Nanobody variants against tbc-8

A phenylalanine on a helix, flanked by charged residues, marked the modelled nanobody site on tbc-8, a Rab GTPase-activating protein from Caenorhabditis elegans. All structures and outcomes here were computed, not measured.

Target sequence: INTKEVRRMAWPYLLGLFEWNESPESRLEQFTSQYWQDIEEWRVLEAEVRRRDEEAFRAARARKAASPVREESCDVFEDPNEPTCSQHYDRENLITLFRANLHRIDKDVERCDRNLMFFSNKDNLESLRRVMYTYVRRNLEEGYTQGMCDLLAPLLVTFEDEALTLECFSLLMLRQRGKFPQRPGMSKCLLNLRSLIQVVDPQIYALISDIDYAQALSFAFRWFLLDFKRELSYECTYKVWEVIWAAQ

Starting nanobody: EVQLVESGGRLVRTGGSLRLSCAASGFRFDYHAMGWFRQAPGKEREVVAAISYSGDSTWYADSVKGRFTISRDNAKNTVYLQMNSLKPEDTAVYYCARDESWMHEFYTPSAYDYWGQGTQVTVSS

Numbering ran sequentially along each chain, without an antibody scheme. The phenylalanine, target F57, lay against binder A33, A50, S52, S57 and F106, while binder R98 and E100 formed salt bridges with target E110 and K107. Each candidate was built on the incumbent, the best design so far, and compared with it.

1. With W102T in CDR3, binding was expected to stay level with the starting design. Tryptophan had packed against target R99, A100 and H103, whereas threonine only grazed K107. Contacts also shifted elsewhere, so the ring was either dispensable or compensated for. The swap was not kept.

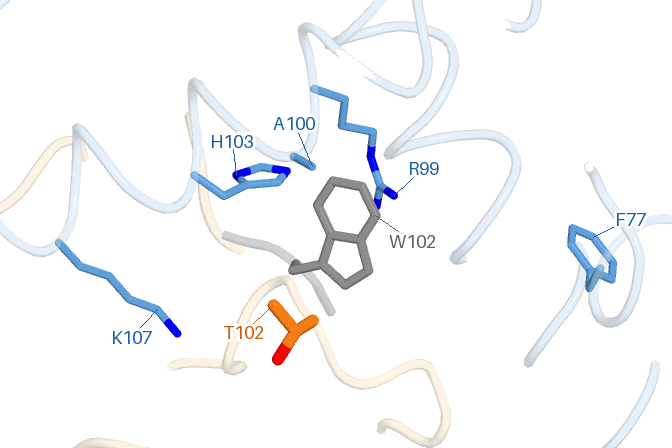
W102T near target R99, A100, H103 and K107, with the old side chain gray, the new one orange and target residues blue. The close-ups each come from a single predicted structure, whose polar contacts are dashed; the text goes by what most predictions agree on, which may be fewer bonds.

2. Incorporating S57Y in CDR2 was predicted to reduce affinity. Serine had rested against target F57; tyrosine kept that contact, reached R58 and R61, and hydrogen-bonded to R58. These added contacts did not explain the decline, and serine stayed.

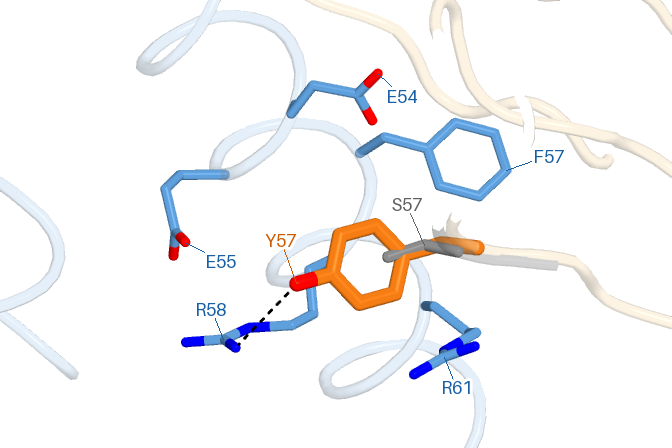
S57Y beside target F57, R58 and R61.

3. Following M103W in CDR3, the modelled complex showed essentially unchanged binding. Methionine had made no steady contact, while tryptophan lay against target F77 and E78. Reaching this extra patch brought no apparent advantage, and the starting design remained the incumbent.

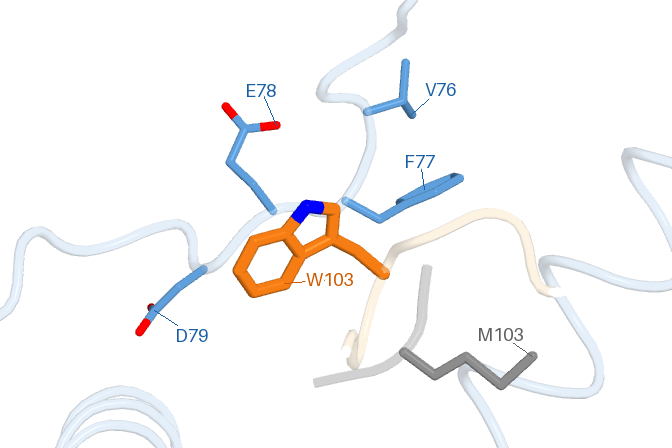
M103W near target F77 and E78, with the old binder laid onto the new pose.

4. With M103G, binding was expected to increase over the incumbent. Where methionine had lacked a steady partner, glycine just brushed target A56, F57 and A60, and binder W102 lost its packing against target R99. The contacts offered little explanation; glycine may have allowed a loop shape less accessible to methionine or tryptophan. This candidate became the incumbent.

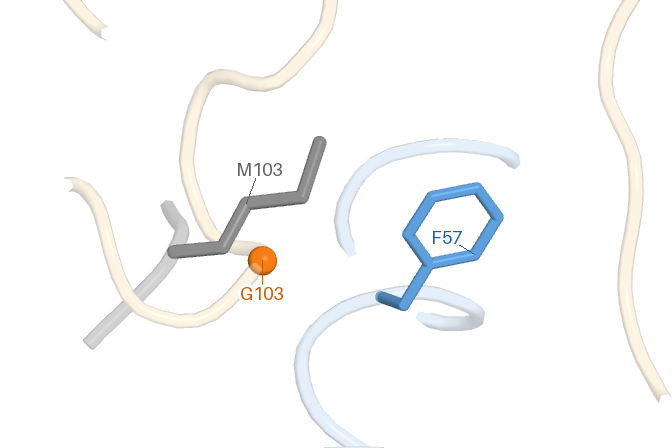
M103G beside target F57.

5. Incorporating S52Y in CDR2 was predicted to reduce affinity sharply. Serine had hydrogen-bonded to target E54 while sitting against F57. With tyrosine, the binder could not be placed reliably, so no new contacts could be read. The ring was probably too large for the space, and the swap was dropped.

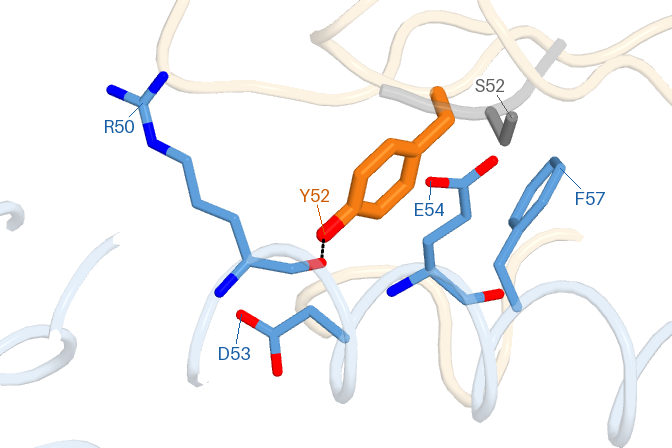
S52Y with target R50, D53, E54 and F57.

6. Following W102S, computed binding was about the same. The incumbent's tryptophan had packed against target H103; serine hydrogen-bonded to both H103 and D53. Polar contacts, including new ones from binder E1 and S57, may have offset the missing ring. The incumbent stood.

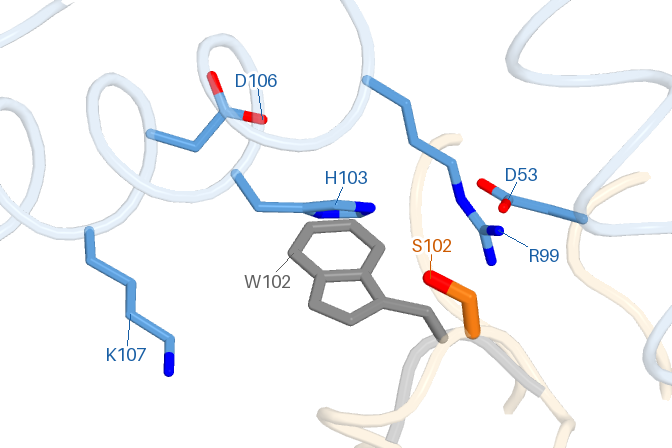
W102S near target D53, R99 and H103.

7. With D30E in CDR1 and Y53K in CDR2, binding was expected to increase. Binder D30 had grazed target R50, and E30 found no steady partner. Binder Y53 had packed against target D53, whereas K53 lay along R50, D53 and E54 and hydrogen-bonded to the R50 backbone. A flexible, positive side chain plausibly suited those two acids, although neither swap was tested alone. Both were carried forward.

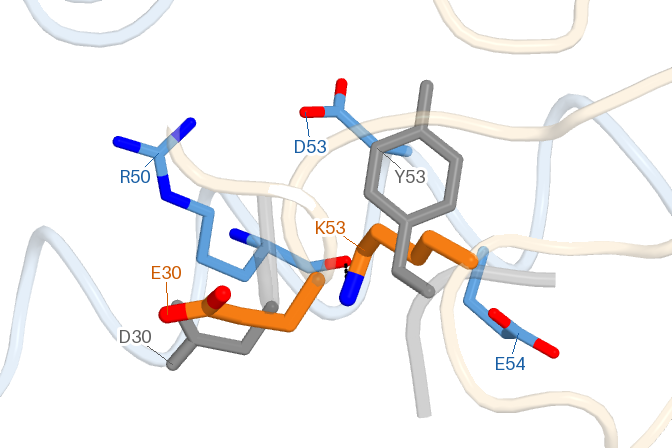
Y53K and D30E with target R50, D53 and E54.

8. Incorporating H104Q in CDR3 was predicted to leave affinity much as it was. Histidine had touched target A56 and C74 and hydrogen-bonded to R99. Glutamine retained only the position's backbone hydrogen bond to target R63, while binder E1 gained a salt bridge with target R114. The histidine's side-chain contacts seemed replaceable, but the swap was not adopted.

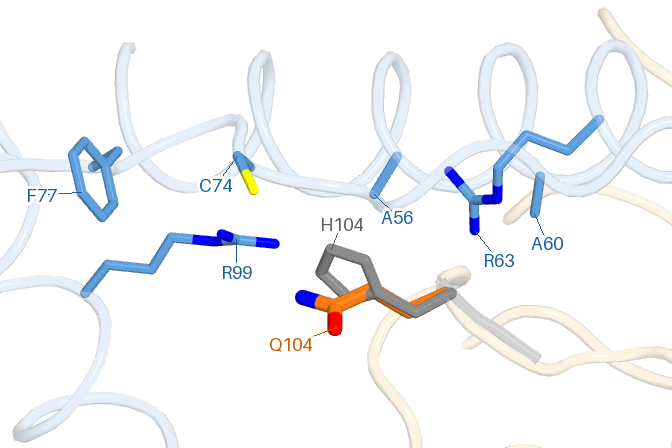
H104Q among target A56, R63, C74 and R99.

9. Following W59Y in CDR2 and W102H in CDR3, the modelled complex bound about as well as before. Tyrosine preserved the packing against target R61 and K64. Histidine preserved that against target D53 and H103, though without tryptophan's hydrogen bond to H103. Smaller rings appeared adequate for both surfaces, and the incumbent was retained.

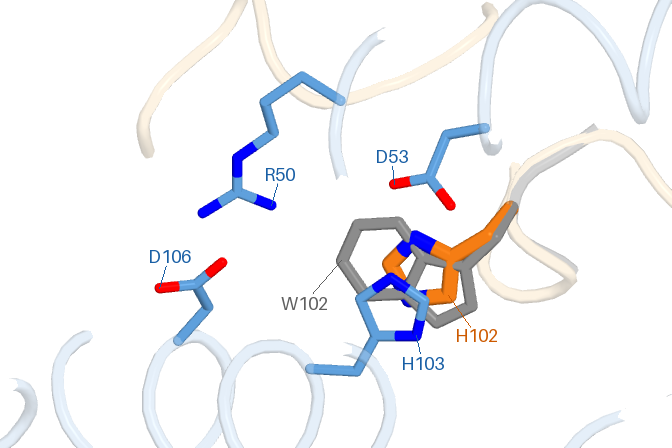
W102H near target D53, H103 and D106.

10. With W102H and H104K together, binding was expected to stay level with the incumbent. Binder H102 again lay against target D53 and H103 without the hydrogen bond. Binder K104 kept the backbone bond to target R63 but lost histidine's other contacts and put a positive charge near R99. Any repulsion carried no evident net cost in this pair. Neither swap was kept.

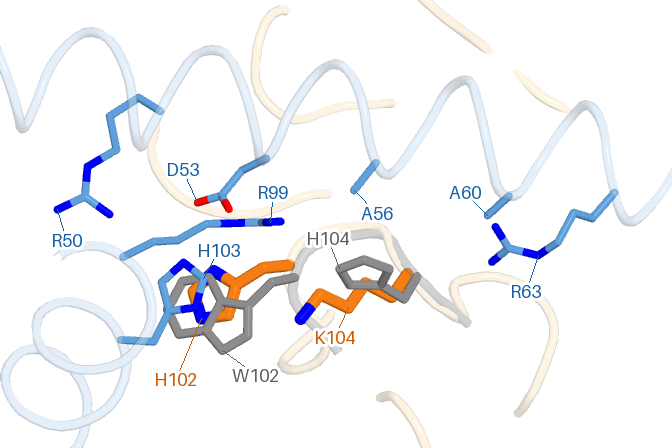
W102H and H104K with target D53, R63, R99 and H103.

11. Incorporating Y31W in CDR1 and H104E in CDR3 was predicted to boost affinity slightly. Tryptophan gave up tyrosine's hydrogen bond to target E46, stayed against R50 and D106, and reached R129. Glutamate kept the contacts with target A56 and R63, lost C74, and replaced the hydrogen bond to R99 with a salt bridge. Broader packing, charge pairing or both could have supplied the small gain. The pair entered the incumbent.

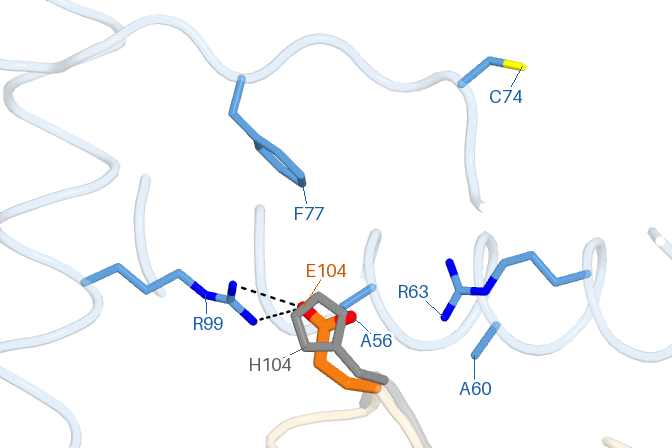
H104E among target A56, R63, C74 and R99.

12. Following E100D in CDR3, predicted binding was essentially unchanged. Aspartate formed a salt bridge with target K107 just as glutamate had, suggesting that the pairing tolerated a shorter acid. Glutamate stayed.

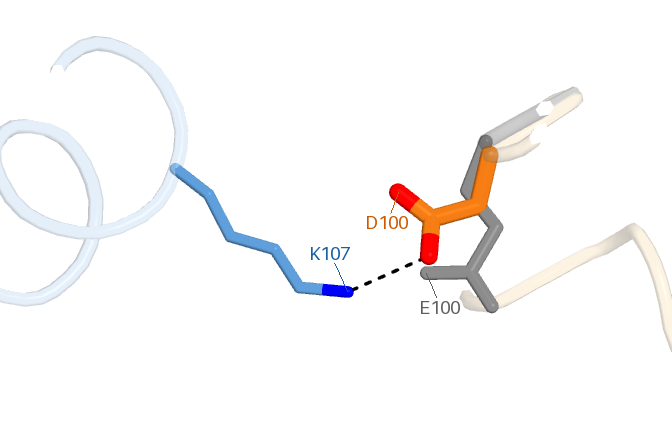
E100D beside target K107.

13. With F27N in CDR1, binding was expected to remain level. Phenylalanine had only skimmed target E110; asparagine met K122 and hydrogen-bonded to E126. Meanwhile, binder R98 and E100 lost their salt bridges, so gains and losses may have cancelled. The incumbent was unchanged.

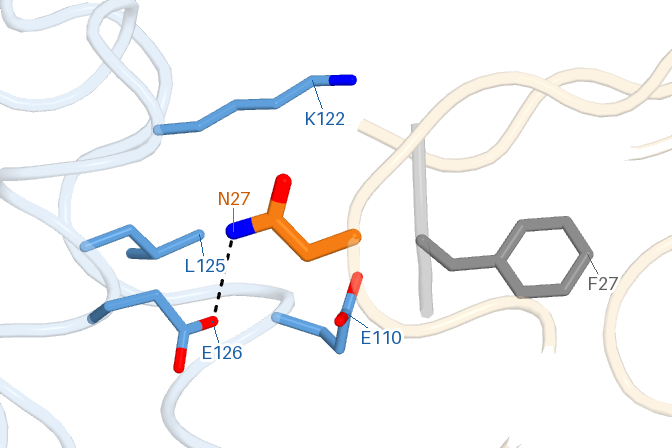
F27N near target E110, K122 and E126.

14. Incorporating I51F and S52Y in CDR2 was predicted to reduce affinity greatly. Isoleucine had made glancing contact with target F57, and serine had engaged E54 and F57. The candidate yielded no trustworthy bound structure. S52Y alone had done the same on an earlier incumbent, making it the likely cause and leaving the effect of I51F unknown. Both were dropped.

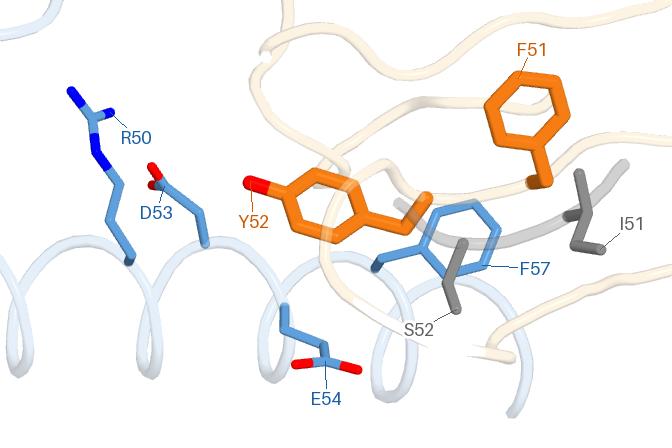
S52Y and I51F with target R50, D53, E54 and F57.

The best design overall was candidate 11, carrying D30E, Y31W, Y53K, M103G and H104E. Its predicted binding was far better than that of the start, and its interface was modelled with confidence.

Final nanobody: EVQLVESGGRLVRTGGSLRLSCAASGFRFEWHAMGWFRQAPGKEREVVAAISKSGDSTWYADSVKGRFTISRDNAKNTVYLQMNSLKPEDTAVYYCARDESWGEEFYTPSAYDYWGQGTQVTVSS

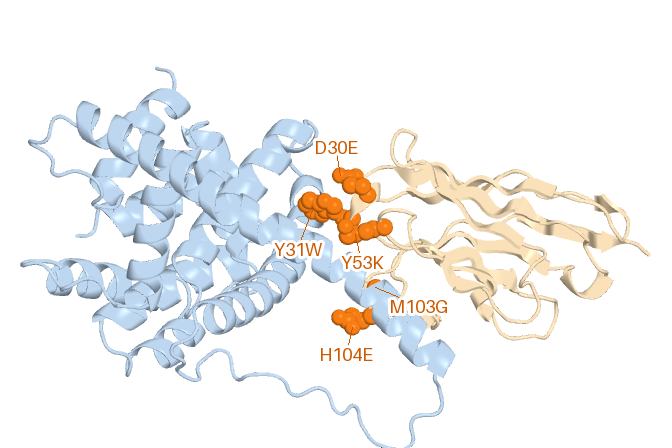
The whole final complex, with the target pale blue, the binder pale orange and side chains that differ from the start as orange spheres.

The predictions favored a binder that surrounded target F57 with small residues at 33, 50, 52 and 57 and the ring of F106. Binder S52 and S54 hydrogen-bonded to target E54, and an aromatic residue at binder position 59 covered target R61 and K64. Glycine at binder position 103 was the only swap to improve predicted binding by itself.

Around that core, the favored design matched charges: binder K53 against target D53 and E54, binder E104 against target R99, and an acid of either length at binder position 100 against target K107. K53 arrived with E30, and E104 with W31, so their separate contributions remained uncertain. Binder position 102 accepted varied side chains, and 104 was also fairly tolerant. The predictions argued against tyrosine at binder position 57 and especially at 52, and gave no reason to add bulk merely to reach more of the target.